The target was methylamine utilization protein from Rhodospirillales.

Target sequence: MRKAIALLTMGLITVGSTVWACSIVVEQRNRSFLQKEISIKIGDKVIFVNSDDYGHNVYSETDGSSFDIGLQEPGERLSVVFDTPGTVEVKCRIHPRMQLTVEVVE

Starting nanobody, numbered sequentially along its chain: QVQLVESGGGLVQAGGSLRLSCTASGRTSSIRDYAWFRQAPGKEREFLATVLVKNDRTYYMDSVKGRFTISRDKGKNTVYLQMDSLKPEDTAVYYCTAYDKEEPGSAYWGQGTQVTVSS

Folding the sequences together gives this model.
């Protein structure tokens, strides 16, 4: 696609032309992540949305990609940026059977 | 830049009670919620209970609901876990955690306090 190359050149625009990070929404409902796996690029943000009427949590202990957002109240939207390539296993501390696989590609 | 120190652990007979304390110091104004975890020998860490700083709302896991109570001393940066009707399976190292409201995904952990429940 020629249009992407043209956007990269921009002299007229003083600031970056450049790389855009995307946001991806993952909904939690019925004690599940609605997706079982997702594929994202380095630097993408995942917005976790608690659509249940009770608390959730989102965490990972995957080496090099660990995080824990703490308590996620009903309706709360909390985001995590994934900066390390690889496979990240994402879970909930409150509901141990909830699992999401995040594949972070370059 | 938050430090958490747990205290109050020890040896107790089954059916007994203990009260754990967790004192936060440092940049405590950024803390959004506190939680208690435990880790028994050979097992993974288990989340137990949490309390929100904003409104003192609490959540409990079913395994401890009705026996454990999380509470906070407002303005003192101290969180408690009152543990009643203790059982040998409650034997574990108990950890306090705190979560940053300005950087989701950031968590602070204490070094833990041992609780041993004998029959």
């Amino acid at each position: 696609m020629r249009k992407a190359i043209a956007l990269l050149t921009m002299g007229l625009i003083t600031v970056g032309s450049t790389v855009w990070a995307c946001s991806i929404v993952v909904e939690q409902r019925n004690r599940s992540f609605l997706q079982k796996e997702i594929s994202i690029k380095i630097g993408d943000k995942v917005i976790f949305v608690n659509s249940d009427d009770y608390g959730h949590n989102v965490y990972s202990e995957t080496d090099g990609s660990s995080f824990d957002i703490g308590l996620q109240e009903p309706g709360e939207r909390l985001s995590v940026v994934f900066d390390t390539p690889g496979t990240v296993e994402v879970k909930c501390r409150i509901h141990p059977r909830m699992q999401l696989t995040v594949e972070v590609v370059e | 830049q938050v430090q958490l120190v747990e205290s109050g652990g020890g040896l107790v007979q089954a059916g007994g009670s203990l009260r754990l304390s967790c004192t936060a110091s440092g940049r405590t104004s950024s803390i959004r919620d506190y939680a208690w975890f435990r880790q028994a020998p050979g097992k993974e860490r288990e989340f137990l209970a949490t309390v929100l700083v904003k409104n003192d709302r609490t959540y409990y896991m079913d395994s401890v609901k009705g026996r454990f109570t999380i509470s906070r001393d407002k303005g003192k940066n101290t969180v408690y876990l009152q543990m009643d009707s203790l059982k040998p399976e409650d034997t574990a190292v108990y950890y306090c955690t705190a979560y940053d409201k300005e950087e989701p995904g950031s968590a602070y952990w204490g070094q833990g306090t041992q609780v041993t429940v004998s029959s």

Every structure and binding outcome here is a prediction from a modeled interface, and none was measured.

## Variant 1: Gly105 to Ser

The predicted binding outcome for Gly105 to Ser, with the starting nanobody as the parent sequence, was a large loss. In the binder's CDR3, Gly105 had made a backbone-to-backbone hydrogen bond with the target's Asp68. With serine, that bond disappeared, and the residue only grazed the target's Phe67, Asp68 and Ile69. The likely cost was a lost anchor for the loop, with no useful side-chain contact in exchange. The edit was discarded.

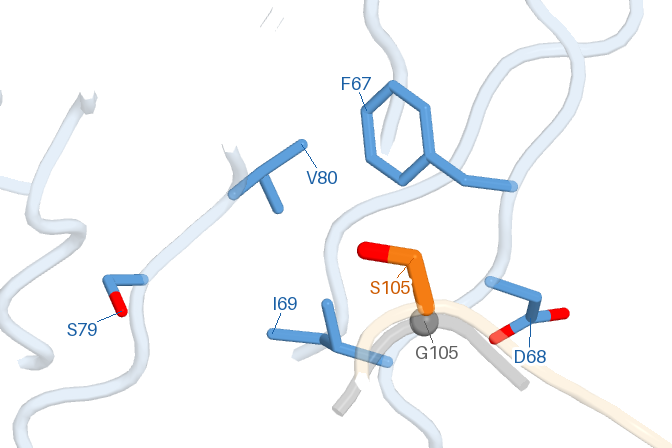
Gly105 to Ser beside the target's Phe67, Asp68 and Ile69, with the old residue in gray, the new one in orange and the target's residues in blue. Throughout, dashed lines are the polar contacts of just the one model drawn; the text counts only contacts that most of the models share.

## Variant 2: Pro104 to Tyr

Introduced into the binder's CDR3, Pro104 to Tyr compromised the predicted affinity. Proline had only brushed the target's Ser79, whereas tyrosine packed against the target's Leu78, so the contacts alone did not explain the loss. Proline restricts the backbone, and it may have helped to position the neighboring Gly105. The binder kept Pro104.

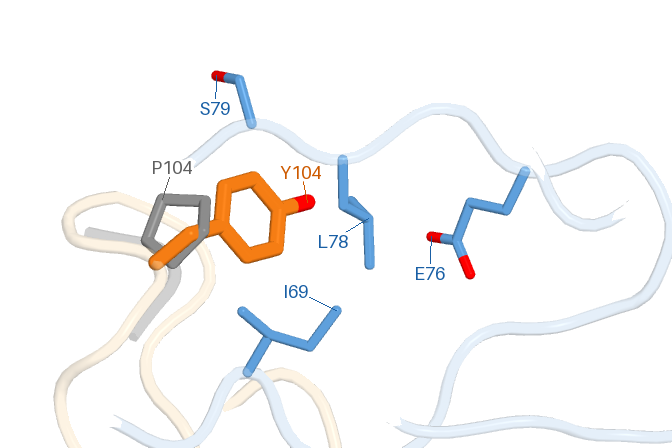
Pro104 to Tyr near the target's Leu78 and Ser79.

## Variant 3: Tyr59 to Leu

The Tyr59 to Leu variant was a keeper, predicted to bind the target better. This CDR2 tyrosine had rested on the target's Gly55 and Leu71, and leucine gave up those contacts to pack against the target's Ile94. A branched hydrocarbon side chain is a natural partner for isoleucine, so a better nonpolar fit may have accounted for the gain. This variant became the parent sequence.

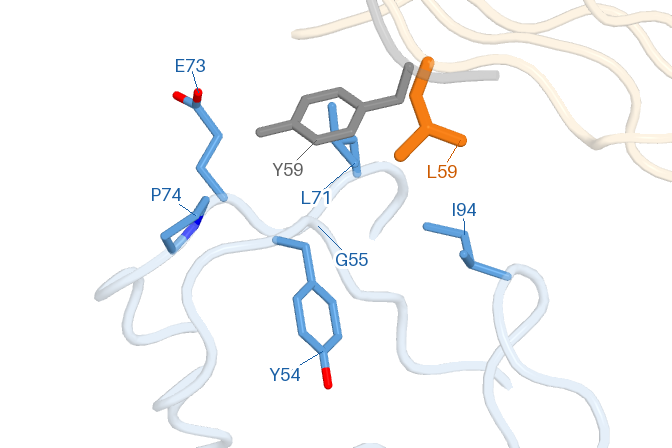
Tyr59 to Leu among the target's Gly55, Leu71 and Ile94.

## Variant 4: Gly105 to Phe

Gly105 to Phe against the parent sequence was roughly a tie in predicted binding. Unlike serine, phenylalanine preserved the backbone hydrogen bond to the target's Asp68, and its ring lay against the target's Ile69 and Val80. Elsewhere, the binder's Asp33 gained packing on the target's Gly70 and Leu71, while the binder's Phe47 shifted from the target's Arg93 to Ile94.

Position 105 therefore had room for a large side chain. Comparison with serine suggested that keeping the backbone bond mattered more than size. With no net gain, Gly105 stayed.

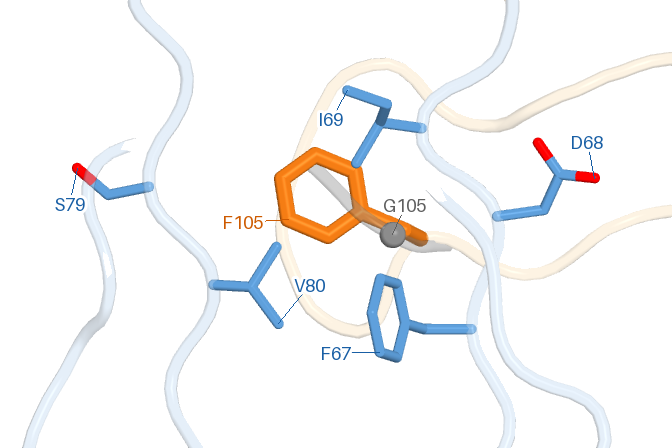
Gly105 to Phe beside the target's Asp68, Ile69 and Val80.

## Variant 5: Asp33 to Tyr

For Asp33 to Tyr, the predicted outcome relative to the parent sequence was a large loss. In CDR1, Asp33 had hydrogen-bonded to the backbone of the target's Leu71. The variant could not be placed reliably on the target, so its contacts were unknown. A plausible reading was that an aromatic ring was too bulky where a short polar side chain had approached the target's main chain. The edit was dropped.

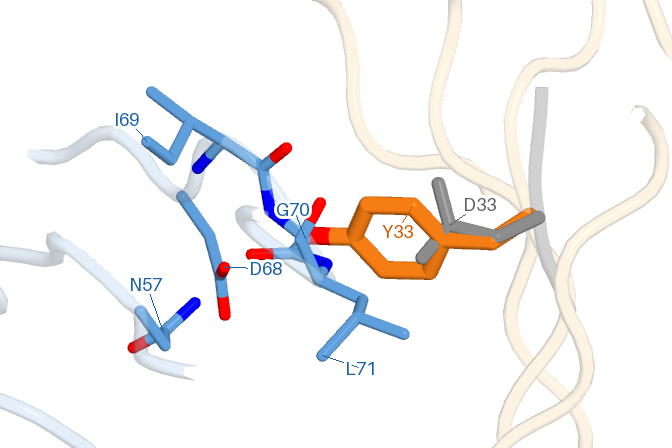
Asp33 to Tyr near the target's Gly70 and Leu71, with the variant laid onto the parent sequence's pose.

## Variant 6: Asp33 to Leu, Tyr99 to Met, Gly105 to Tyr

Introduced together, Asp33 to Leu, Tyr99 to Met and Gly105 to Tyr severely compromised the predicted affinity. No dependable binding arrangement emerged. Leucine's side chain could not reproduce the hydrogen bond from Asp33 to the target's Leu71. Methionine removed a CDR3 ring that had covered the target's Asp68, Ile69 and Gly70, and tyrosine replaced the glycine bonded to that same Asp68. Since phenylalanine had been tolerated at 105, the other edits were the likelier suspects, though none was isolated. All were discarded.

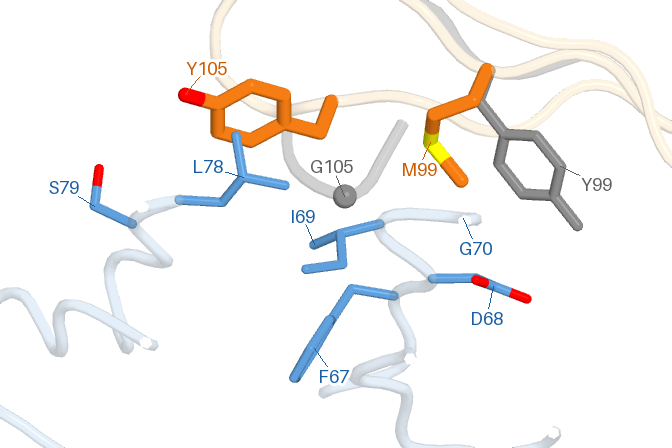
Tyr99 to Met and Gly105 to Tyr along the target's Asp68, Ile69 and Gly70.

## Variant 7: Lys54 to Met, Tyr99 to Arg, Gly105 to Ser

The variant with Lys54 to Met, Tyr99 to Arg and Gly105 to Ser was dropped, as it was predicted to bind far worse. Its position on the target was uncertain. The binder's Lys54, in CDR2, had made no lasting contact, whereas Tyr99 and Gly105 had both engaged the target around Asp68. Arginine might in principle have paired with that aspartate, but serine at 105 had already been very costly alone, so this variant said little about arginine or methionine.

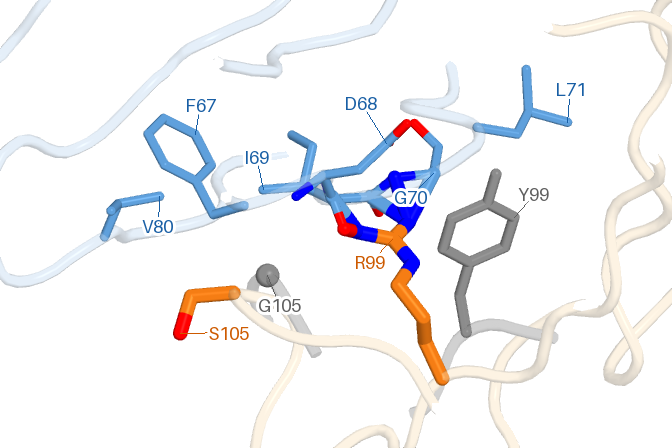
Tyr99 to Arg and Gly105 to Ser near the target's Asp68, Ile69 and Gly70.

## Variant 8: Leu52 to Ser, Asn55 to Ser, Leu59 to Tyr

When Leu52 to Ser, Asn55 to Ser and Leu59 to Tyr were set against the parent sequence, the predicted advantage went to the variant. In the binder's CDR2, Leu52 had packed on the target's Leu71 and Glu73, and Asn55 had scarcely reached Glu73. Both new serines hydrogen-bonded to that glutamate, as suits small hydroxyl donors beside a carboxylate, and Ser52 also packed against it.

The restored Tyr59 kept leucine's contact with the target's Ile94, added packing on the target's Tyr54, Gly55 and Leu71, and hydrogen-bonded to the Gly55 backbone. The binder's Asp33 also gained packing on the target's Gly70 and Leu71. The gain came even though the binder's Arg57 lost its salt bridge to Glu73 and its Glu44 approached the target's like-charged Glu61.

Leucine had beaten tyrosine in variant 3, so the preferred residue at 59 may have depended on its neighbors. No single edit could be credited, and all three entered the new parent sequence.

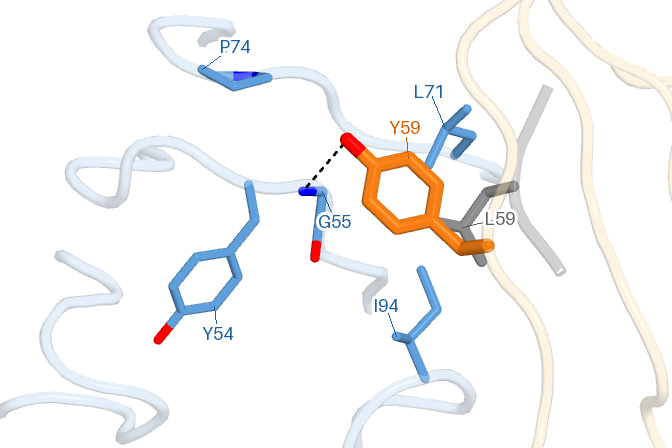
Leu59 to Tyr among the target's Tyr54, Gly55, Leu71 and Ile94.

## Variant 9: Asp33 to Glu, Thr50 to Asn, Ser106 to Arg

The modeled outcome for Asp33 to Glu, Thr50 to Asn and Ser106 to Arg, compared with the parent sequence, was a heavy loss. Locally, little changed. Glu33 retained the packing on the target's Gly70 and Leu71 and the bond to the Leu71 backbone. Asn50 in CDR2 still rested on Leu71, and Arg106 in CDR3, like serine, only skimmed the target's Asp68.

The differences lay elsewhere. The binder's Arg32 lost its salt bridge to the target's Glu76, and the binder's Tyr59 lost both its packing on the target's Tyr54 and its bond to Gly55. The binder's Tyr99 gained packing on the target's Ile69. The edits may have shifted the whole binder, weakening contacts at untouched positions. None was kept.

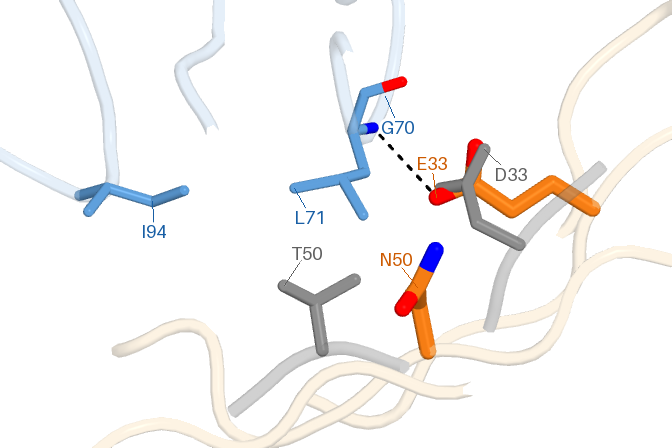
Asp33 to Glu and Thr50 to Asn beside the target's Gly70 and Leu71.

## Variant 10: Arg32 to Tyr, Ser55 to His, Tyr99 to Asp

With Arg32 to Tyr, Ser55 to His and Tyr99 to Asp in the binder, the predicted affinity fell sharply. The variant had no trustworthy placement. In CDR1, Arg32 had formed the salt bridge with the target's Glu76, hydrogen-bonded to the backbone of the target's Ile69 and Leu71, and packed on its Leu78. The binder's Ser55 had bonded to the target's Glu73, while Tyr99 had bonded to the target's Asp68 and packed there and on Gly70. Aspartate at 99 could have repelled Asp68, but with every CDR altered, the blame could not be divided. The parent sequence stood.

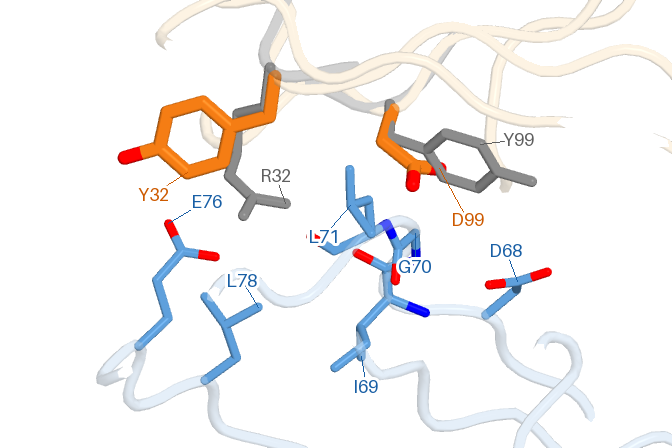
Arg32 to Tyr and Tyr99 to Asp near the target's Asp68, Leu71 and Glu76, with the variant laid onto the parent sequence's pose.

## Variant 11: Tyr59 to Thr, Tyr99 to Asn, Pro104 to Gln

The variant carrying Tyr59 to Thr, Tyr99 to Asn and Pro104 to Gln was discarded, with much weaker predicted binding. Of Tyr59's contacts, threonine kept only the target's Ile94. Asn99 still touched the target's Gly70 but lost the packing and hydrogen bond to Asp68, and Gln104 merely grazed the target's Ile69 and Ser79.

The binder's Arg57 regained its salt bridge to the target's Glu73 and packed on Pro74, and the binder's Glu44 moved away from the target's Glu61. These changes apparently could not make up for the surface that the aromatic rings had covered.

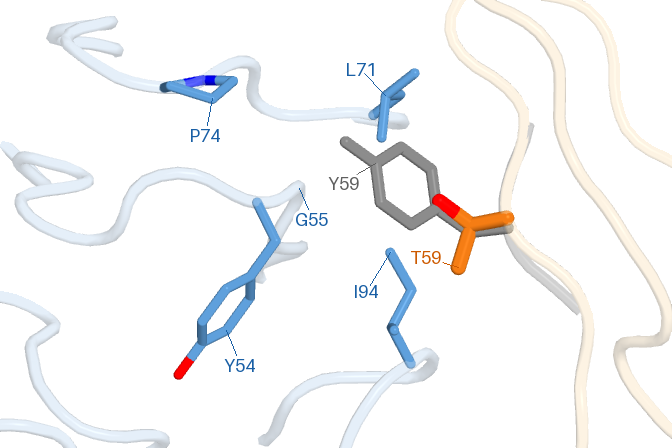
Tyr59 to Thr among the target's Tyr54, Gly55, Leu71 and Ile94.

## Variant 12: Arg32 to Trp

Between Arg32 to Trp and the parent sequence, predicted binding favored the parent by a wide margin. The variant found no reliable seat on the target. Tryptophan offered a nonpolar surface that might have suited the target's Leu78, but it had no charge for Glu76 and less capacity to donate hydrogen bonds to the target's Ile69 and Leu71 backbone. This single edit showed how much the prediction relied on Arg32, which was retained.

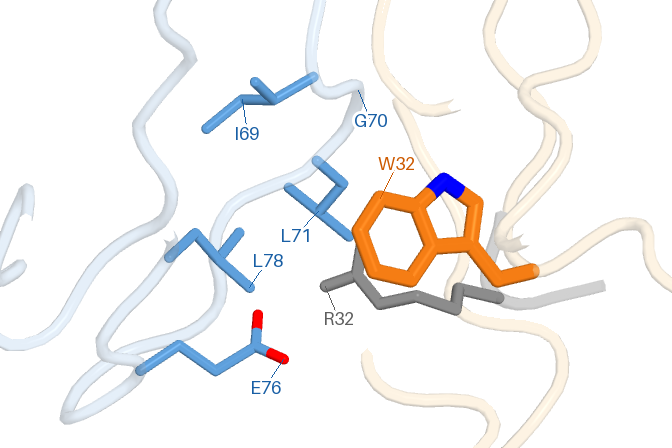
Arg32 to Trp near the target's Ile69, Leu71, Glu76 and Leu78.

## Variant 13: Asp33 to Val, Gly105 to Asp, Ser106 to Pro

Taken together, Asp33 to Val, Gly105 to Asp and Ser106 to Pro amounted to a large predicted loss against the parent sequence. The complex could not be modeled with confidence. Valine lacked a polar group for the bond that Asp33 had made to the target's Leu71. Aspartate at 105 brought a negative charge toward the target's Asp68, and although Ser106 had hardly touched that residue, proline could have distorted the adjacent backbone bond. Any of these could have contributed, and none was carried forward.

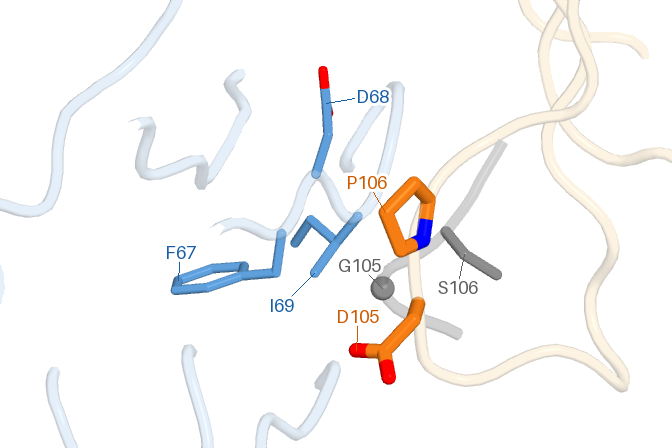
Gly105 to Asp and Ser106 to Pro near the target's Phe67, Asp68 and Ile69, with the variant laid onto the parent sequence's pose.

## Variant 14: Asp56 to Gly

Introduced into CDR2, Asp56 to Gly left the predicted affinity essentially unchanged. Neither residue made a persistent contact with the target, which probably explained why removing a charged side chain mattered so little. The parent sequence kept Asp56.

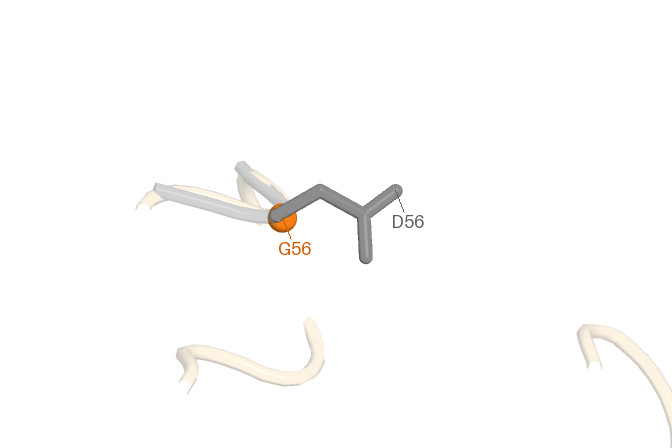
Asp56 to Gly, with no target residue close enough to be drawn.

## Variant 15: Val51 to Glu, Tyr59 to Leu, Tyr99 to Ser

The Val51 to Glu, Tyr59 to Leu and Tyr99 to Ser variant was set aside, being predicted to bind far more weakly. No credible complex was obtained. Val51 in CDR2 had only brushed the target's Leu71, but this position usually faces into a nanobody's fold, where a charge is unfavorable. The other edits removed the rings that had lain on the target's Tyr54 and Gly55 and on its Asp68 and Gly70. Leucine at 59 had helped in an earlier setting, so it could not be assumed to be the cause.

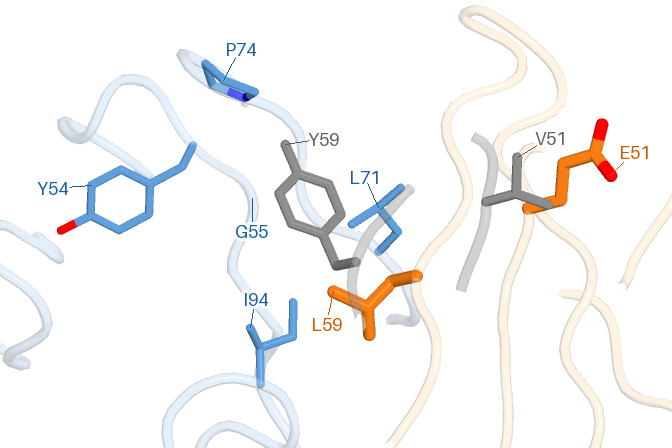
Tyr59 to Leu and Val51 to Glu near the target's Tyr54, Gly55, Leu71 and Ile94.

## Variant 16: Ser29 to Phe, Asp33 to Ser, Lys101 to His

In the comparison of Ser29 to Phe, Asp33 to Ser and Lys101 to His with the parent sequence, the variant held the predicted advantage. Position 29 in CDR1 and position 101 in CDR3 had no stable target contact before or after. Ser33 kept the hydrogen bond and packing with the target's Leu71 but no longer packed on Gly70. The binder's Tyr99 gained packing on the target's Ile69 and lost its bond to Asp68, and the binder's Met61 left the target's Ile94.

These exchanges did not clearly explain the gain. Serine may have supplied the backbone bond without bringing a negative charge to an acidic surface, but its contribution was not isolated. All three edits were kept.

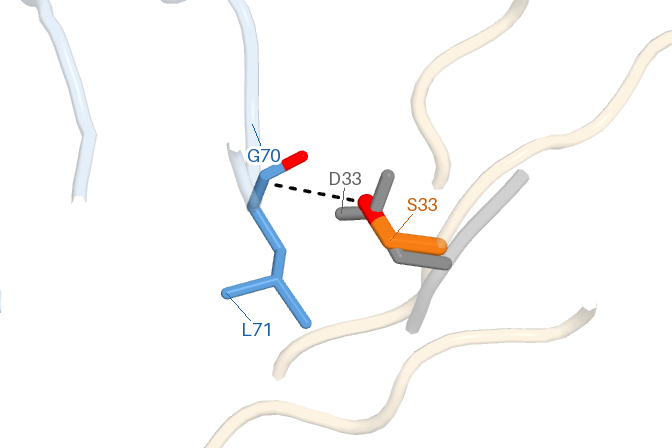
Asp33 to Ser beside the target's Gly70 and Leu71.

## What the target favored

Variant 16 was the best design overall, with a confidently modeled interface and far stronger predicted binding than the start. It carried Ser29 to Phe, Asp33 to Ser, Leu52 to Ser, Asn55 to Ser and Lys101 to His, while position 59 had returned to tyrosine.

Final sequence: QVQLVESGGGLVQAGGSLRLSCTASGRTFSIRSYAWFRQAPGKEREFLATVSVKSDRTYYMDSVKGRFTISRDKGKNTVYLQMDSLKPEDTAVYYCTAYDHEEPGSAYWGQGTQVTVSS

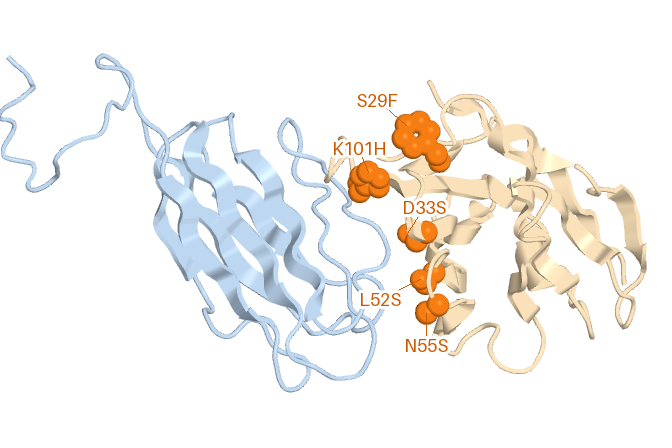
The whole final complex, with the target in pale blue, the binder in pale orange and the side chains that differ from the start as orange spheres.

The predictions favored a binder that held the backbone of the target's loop from Asp68 to Leu71 and satisfied the glutamates beyond it. That meant arginine at binder position 32 for the target's Glu76 and the loop backbone, a small polar residue at 33 for the Leu71 backbone, and a residue at 105 that preserved the backbone bond to Asp68. The target's Glu73 was well matched by serines at binder positions 52 and 55.

Aromatic packing completed the favored interface. The binder's Tyr99 covered the target's Asp68 to Gly70, and, alongside those serines, its Tyr59 spanned the target's Tyr54, Gly55, Leu71 and Ile94. In support, the binder's Thr50 rested on the target's Leu71, and its framework residues Phe37, Phe47 and Met61 lay against the target's Arg93, Ile94 and Pro96.

The predictions argued against tryptophan at binder position 32, tyrosine at 33 or 104, and serine at 105. Every variant that replaced Tyr99 or put a nonpolar residue at 33 also fared badly, although those edits were only tried in combination.